User: The target is a TY-Chap central domain-containing protein from Cyanophyceae.

Target sequence: MNFQTEAQKACYQKVADWLPELCDRISYPVAHNPIFSLQVGSATVLVEIRPLYETESIIYIWAYVATEVEVSDDLMLYLLNQNDVFRFGGFSMPEDGDVRFHVTLLGASCQQNEFQLALTEVLESADRYDDLIVKRWGGRRAADSLFDI

Starting minibinder: DEERREAIRVTLIAARANIRYNREYLSDNGDMSPEEIEELIMEVVETGLDYFPDAGMTAEELFEIVKERI

Here is the predicted structure of the unmutated complex.
């Protein structure tokens, strides 16, 4: 496992201990990076343990919501307006047409209940909005995305 | 085949995440050589096949599919 800091390593182990209690299937599709790939029902969620300075870490939890979406002013305004409503996290668009939902937590202070709430928010928001976005702006729900063959 | 499609999707998502992580946190200038990218993809593919044993795919087949879409 490739860790840049001891804080990152400690956070990784803490999250690794929590995950079996929170989801049925855990995948580590890594080349020794501190990234968990989770399968919850048909959803794929990534949990990344990132370094933050020398003494802290970030828990970054994210999932795609939809891919191949038609990007327009209306879509961007919709995502920004919905971001005002979320208690944790929000939408982002890492590439044109890829909509994801993500939550960022501090690693050292994070307790299991905070992690569980954040993971739940990612799962529920991605599921809640996937059909809504696809219906209006096209594309595919994340669970239907093939990155196509 | 639904298992095959899921294996491709999950593996591709994981590969993209790992490449981004390496560029941001393990590379001095954000660059990876083509060889480094392919090596990383193969490591992710081998892990992916362990979690999708019924996909009916070889590591080479999944690697080529993922590499093309990266």
């Amino acid at each position: 496992m490739n860790f840049q800091t001891e804080a990152q390593k400690a956070c990784y182990q803490k999250v690794a201990d929590w995950l079996p209690e929170l989801c049925d299937r855990i995948s580590y599709p890594v080349a020794h990076n501190p990234i968990f790939s989770l399968q919850v029902g048909s959803a794929t969620v990534l949990v990344e343990i990132r370094p933050l300075y020398e003494t802290e870490s970030i828990i970054y939890i994210w999932a795609y919501v939809a891919t191949e979406v038609e990007v327009s002013d209306d879509l961007m305004l919709y995502l920004l307006n919905q971001n005002d409503v979320f208690r944790f996290g929000g939408f982002s668009m890492p590439e044109d047409g890829d909509v994801r939902f993500h939550v960022t937590l501090l690693g050292a202070s994070c307790q299991q209940n905070e992690f569980q709430l954040a993971l739940t928010e990612v799962l529920e928001s991605a599921d809640r909005y996937d059909d809504l976005i696809v219906k209006r702006w096209g594309g595919r729900r994340a669970a239907d995305s093939l990155f196509d063959i | 085949d639904e298992e095959r499609r899921e294996a491709i999707r999950v593996t591709l998502i994981a590969a993209r995440a790992n490449i981004r992580y390496n560029r941001e946190y393990l590379s001095d200038n954000g660059d990876m050589s083509p060889e480094e990218i392919e090596e990383l993809i193969m490591e992710v593919v081998e892990t992916g096949l362990d979690y999708f044993p019924d996909a009916g795919m070889t590591a080479e087949e999944l690697f080529e599919i993922v590499k093309e879409r990266i």

Expert: All structures and binding changes here are computational predictions, not measurements.

User: The first step mutates the binder with I13K, R20Y and E43P. What happens?

Expert: Predicted binding is far weaker, with no reliable pose. Binder Ile13, on helix 1, lies against target Thr44, Leu46, Tyr64 and Phe147. Lysine would bring charge into that largely nonpolar patch, though proline could also disrupt helix 2. The starting design remains the reference.

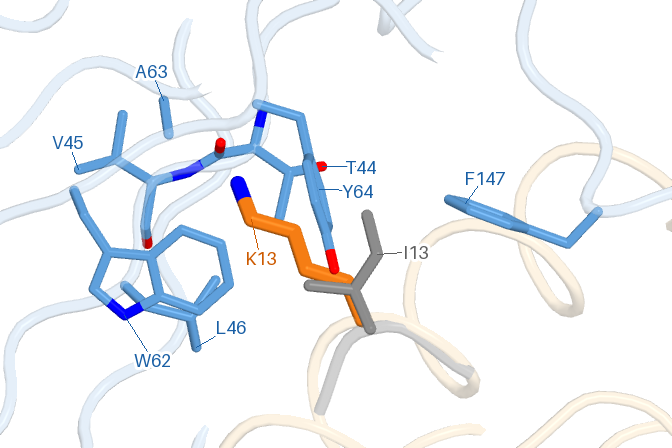
I13K laid onto the reference pose near target Leu46, Tyr64 and Phe147, with the old side chain gray, the new one orange and target residues blue. Only one of the repeated predictions is pictured each time, with dashes for its possible hydrogen bonds; the text follows the consensus of the predictions, so the two can differ.

User: What about R9E with L12F?

Expert: The design ranks about the same, so neither is kept. Binder Glu9 hydrogen-bonds to the backbone of target Leu146, where arginine reached Ala143. Binder Phe12 keeps leucine's contact with target Phe147 and adds Leu146. This target loop seems to accept alternative contacts.

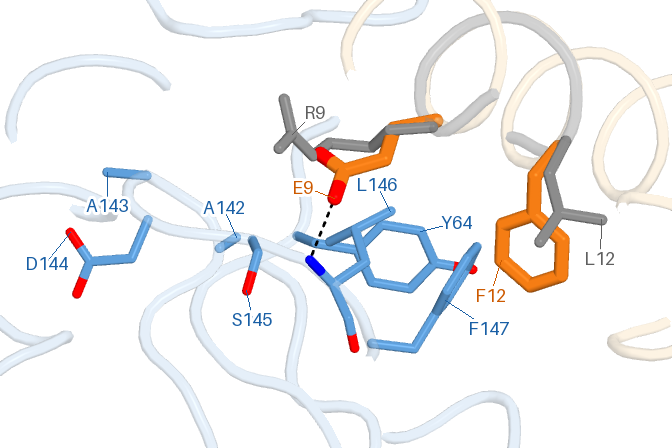
R9E and L12F beside the target loop from Ala142 to Phe147.

User: And L40F with E43K, on helix 2?

Expert: These are expected to hurt. Both original residues only graze target Ala31 and His32. Binder Lys43 settles against Ala31, while Phe40 finds no lasting partner. These small contact changes don't explain the decline.

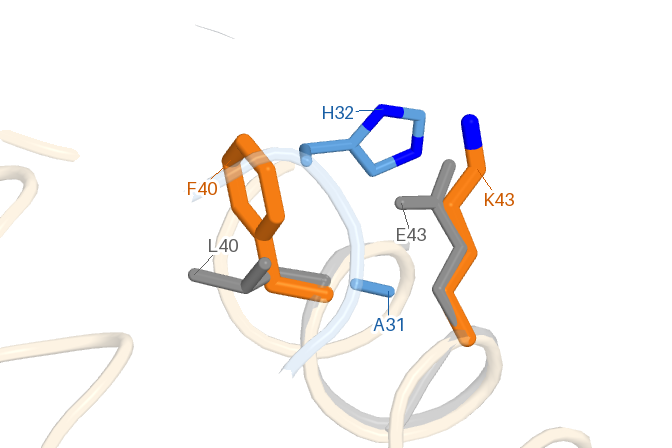
E43K and L40F near target Ala31 and His32.

User: Suppose E43K comes with R5W and L12M instead?

Expert: Predicted binding is essentially unchanged, and the reference stays. Binder Trp5 reaches target Leu146 where arginine had no steady contact, Met12 preserves the Phe147 contact, and Lys43 again meets Ala31. This hints that L40F was the previous step's problem, although other mutations could mask a cost of lysine.

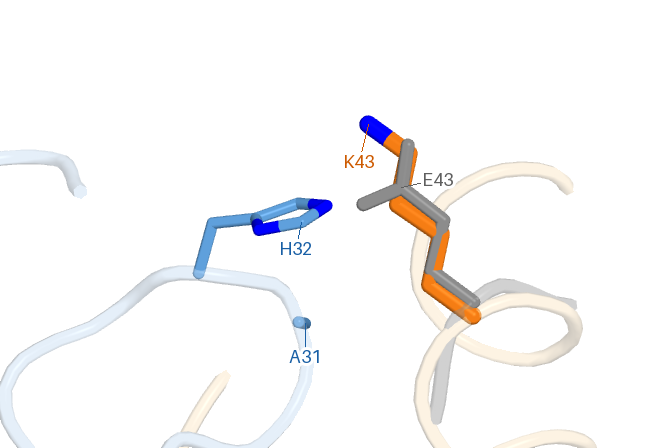
E43K beside target Ala31 and His32.

User: How do A14E and N22L fare?

Expert: The design ranks far worse and cannot be placed reliably. Binder Ala14 has no steady contact, but glutamate may be too long or too charged for its space. Leucine also cannot make binder Asn22's hydrogen bond to target Asn33.

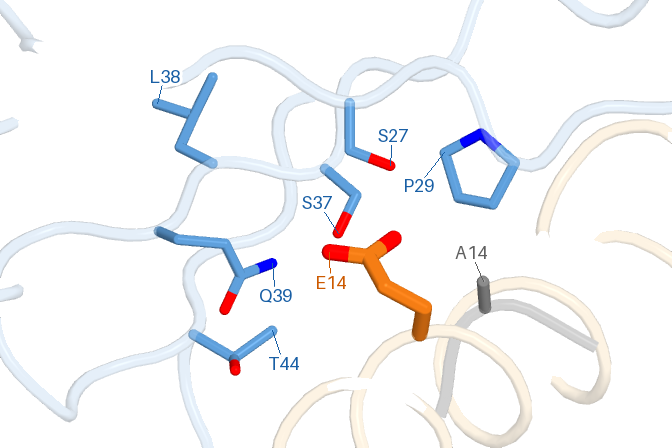
A14E laid onto the reference pose near target Ser37, Gln39 and Thr44.

User: What do N18E and F52M do?

Expert: The modelled interface improves, making this the new reference. Like asparagine, binder Glu18 touches target Val30 and hydrogen-bonds to Asn33, but it also reaches Ile35 and bonds to the Ala31 backbone. Binder Glu43 gains a backbone bond to target His32. Loop position 52 hardly meets the target with either residue, so glutamate's longer reach is the likelier cause.

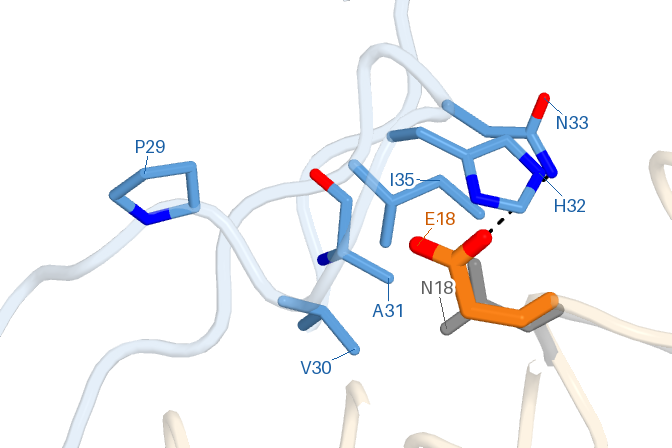
N18E beside target Val30, Ala31, Asn33 and Ile35.

User: Next, Y25M and E43I?

Expert: The ranking hardly moves, so both are dropped. Binder Met25 retains tyrosine's contacts with target Arg50 and Pro51. Ile43 still touches target Ala31 and His32 but loses glutamate's hydrogen bonds, perhaps offset by a new salt bridge from binder Glu24 to target Arg50.

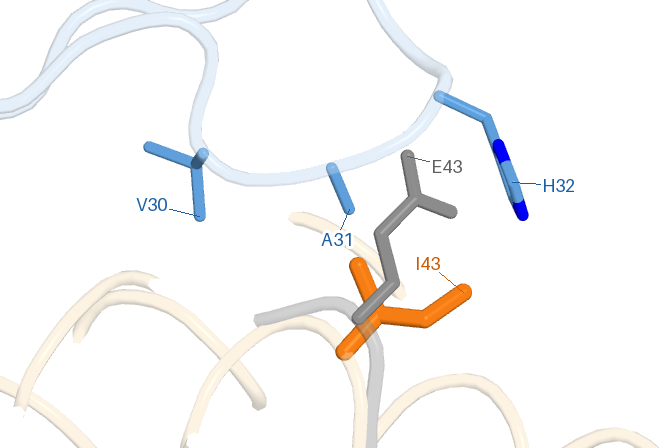
E43I beside target Val30, Ala31 and His32.

User: What about R20H, Y25D and E43F?

Expert: This variant is predicted to bind far worse. Binder His20 replaces arginine's repulsion from target Arg100 with hydrogen bonds to Glu48 and Arg100. However, Asp25 gives up tyrosine's packing against target Arg50 and Pro51, and Phe43 cannot keep the bonds to His32. Those losses plausibly outweigh the gain.

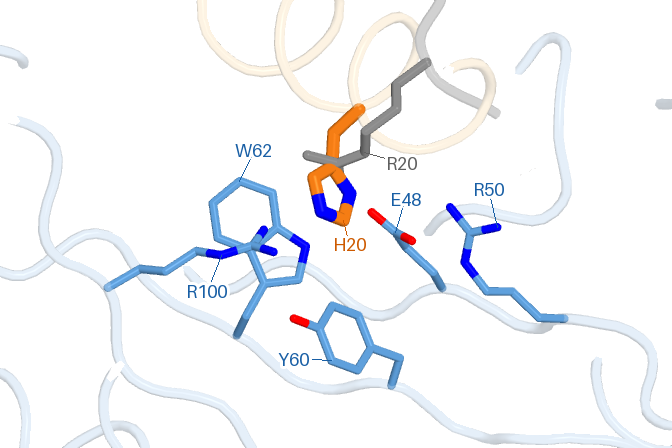
R20H among target Glu48, Arg50, Tyr60 and Arg100.

User: And I13K paired with E18M?

Expert: Predicted binding is much weaker, and no dependable pose emerges. Lysine again replaces the binder's isoleucine against target Leu46 and Tyr64, while methionine cannot reproduce Glu18's hydrogen bonds to target Ala31 and Asn33. Either could be responsible.

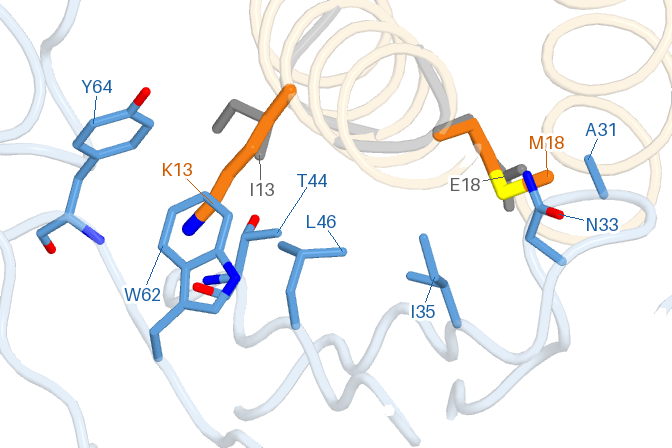
E18M and I13K laid onto the reference pose near target Ala31, Asn33, Leu46 and Tyr64.

User: How about L12N with Y21L?

Expert: The pair ranks worse. Binder Tyr21 hydrogen-bonds to target Gln4 and Gln8 and rests against Asn33, Pro34, Ile35 and Arg50. Leucine, shorter and lacking a hydroxyl, keeps only Asn33 and Ile35. Binder Asn12 also trades nonpolar contact with target Phe147 for a backbone bond to Leu146.

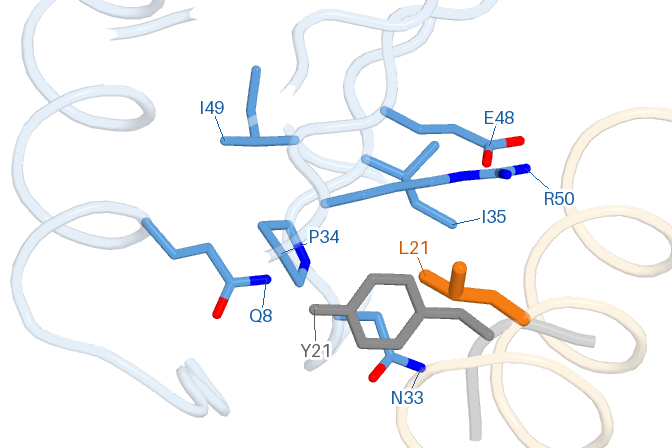
Y21L near target Gln8, Asn33, Ile35 and Arg50.

User: What if Y21M comes with E2F and T47E?

Expert: The modelled interface deteriorates sharply. Binder Met21 keeps most of tyrosine's packing but loses the bonds to target Gln4 and Gln8, suggesting that the hydroxyl matters. Binder Glu47 also loses threonine's contact with target Val30, so the blame may be shared. Position 2 has no steady contact either way.

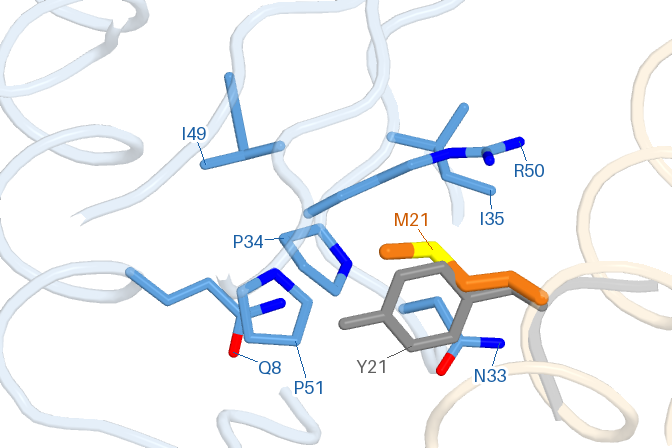
Y21M near target Gln8, Pro34, Ile35 and Arg50.

User: And R9T, I13L and L40F?

Expert: Together they are expected to hurt badly. Binder Thr9 touches target Leu146 but loses arginine's backbone bond to Ala143. Leu13 stays in the nonpolar patch, losing target Trp62 but adding Thr44, Leu146 and Phe147, and Phe40 now meets target His32. The contacts don't account for so large a drop.

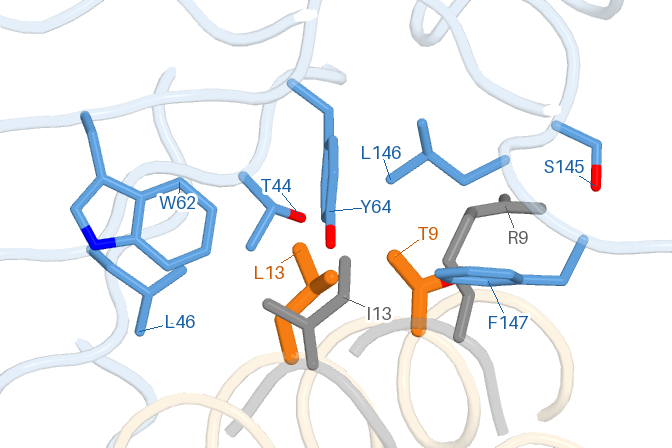
I13L and R9T near target Leu46, Tyr64, Leu146 and Phe147.

User: What comes of A14N, R20E and I65D?

Expert: The design is predicted to bind better and becomes the reference. Binder Asn14 keeps alanine's current contact with target Val30 and adds hydrogen bonds to Tyr28 and Ser37. Glu20 turns repulsion into salt bridges with target Arg50 and Arg100, despite nearby Glu48. Position 65, on helix 3, has no steady target contact. The new polar pairings probably explain the gain, but neither is isolated.

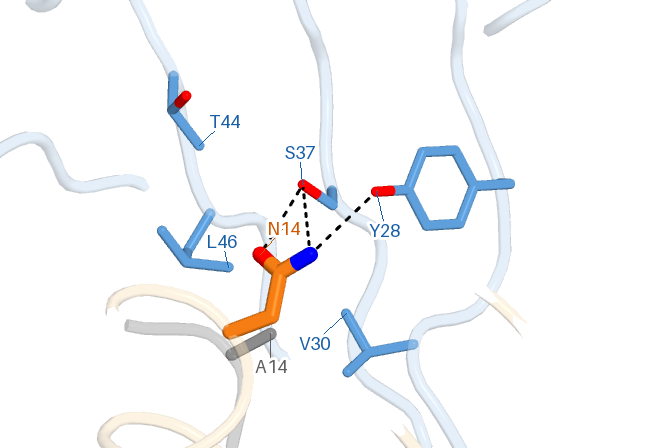
A14N beside target Tyr28, Val30 and Ser37.

User: How do I8L, V10I and Y21T compare?

Expert: Predicted binding is weaker. Binder Leu8 loses isoleucine's contact with target Ile149, while Ile10 meets Gln39 as valine did. Thr21 is too short to keep tyrosine's bonds to target Gln4 and Gln8 or its contacts with Pro34 and Arg50, again suggesting that tyrosine suits this spot.

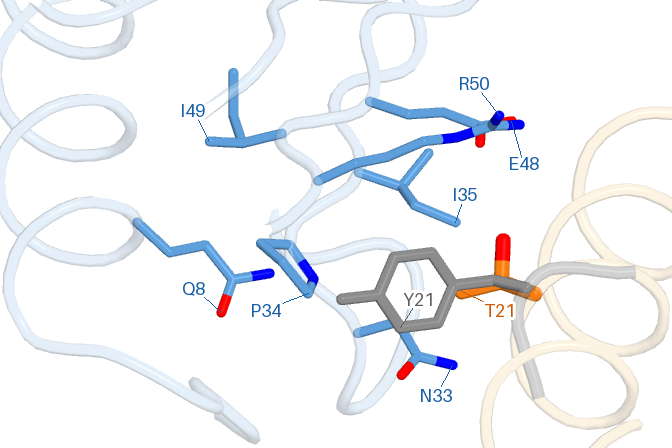
Y21T near target Gln8, Asn33, Ile35 and Arg50.

User: What about N14Q, Y25Q and E43Y?

Expert: That combination ranks far worse. The longer binder Gln14 still bonds to target Ser37 but merely touches Tyr28. Gln25 loses target Pro51, and Tyr43 loses the hydrogen bonds to His32. Binder Glu18 also loses its bond to target Ala31, so the cost may be cumulative.

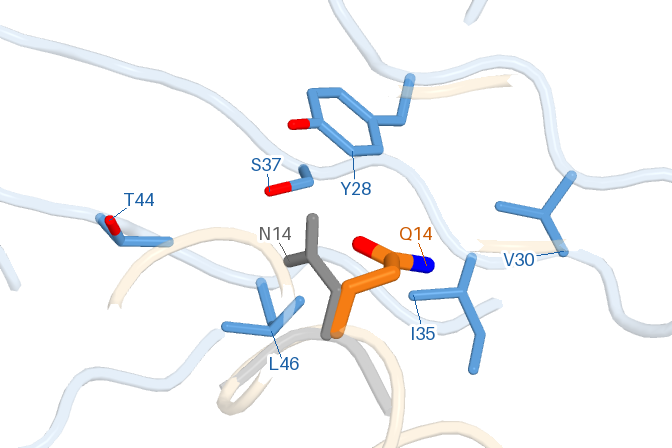
N14Q beside target Tyr28, Val30 and Ser37.

User: And R5W, R16L and E18P?

Expert: They are expected to hurt greatly, leaving no trustworthy pose. Leucine cannot make binder Arg16's hydrogen bond to target Tyr64 or its salt bridge with Asp98. Proline removes Glu18's bonds and may kink helix 1. Trp5 replaces an arginine touching target Ile149, but appeared earlier without a net penalty.

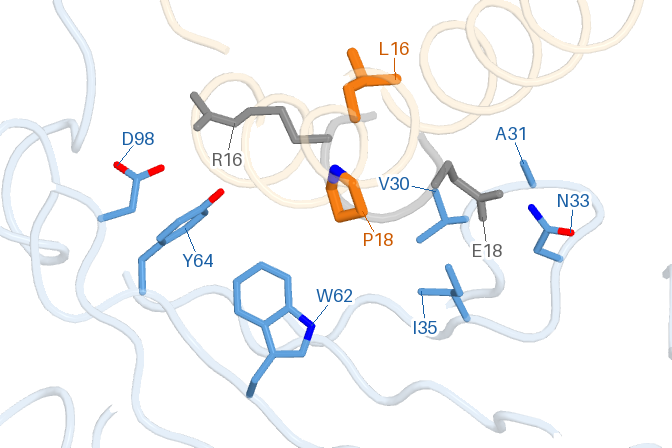
E18P and R16L laid onto the reference pose near target Ala31, Asn33, Tyr64 and Asp98.

User: What do E6N and L26H change?

Expert: The design ranks level with the reference, which stays. Position 6 has no steady contact before or after. Binder His26 swaps leucine's packing against target Gln4 for hydrogen bonds to Gln4 and Asn33, apparently an even trade.

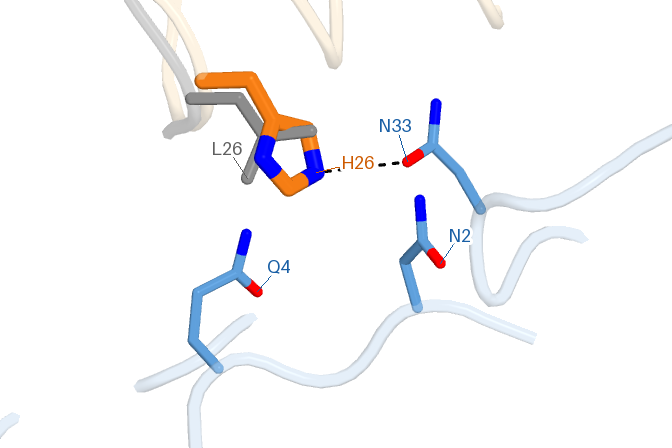
L26H beside target Asn2, Gln4 and Asn33.

User: Which design is best overall, and what does this target want?

Expert: The reference carrying A14N, N18E, R20E, F52M and I65D ranks far better than the start, with a confidently predicted interface.

Its sequence: DEERREAIRVTLINARAEIEYNREYLSDNGDMSPEEIEELIMEVVETGLDYMPDAGMTAEELFEDVKERI

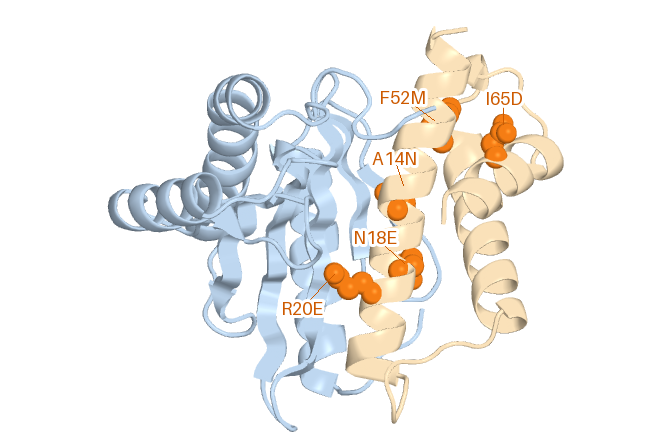
The final complex, with the target pale blue, the binder pale orange and mutated side chains as orange spheres.

The predictions favor binder helix 1 as the main contact surface, though mutations always came in groups, so individual roles are inferred. They favor nonpolar Ile13 against target Leu46 and Tyr64, with nonpolar residues at binder positions 12 and 25 to meet target Phe147 and Pro51.

Around these, they favor polar side chains of suitable length and charge: Asn14 for target Tyr28 and Ser37, Arg16 for Asp98, Glu18 for Ala31 and Asn33, Glu20 for Arg50 and Arg100, and Tyr21 for Gln4 and Gln8. On helix 2, Glu43 bonds to target His32, though it seems replaceable.

The predictions argue against lysine at binder position 13, glutamate or glutamine at 14, replacing Tyr21, aromatic residues at 40 or 43, and proline within the contacting helices.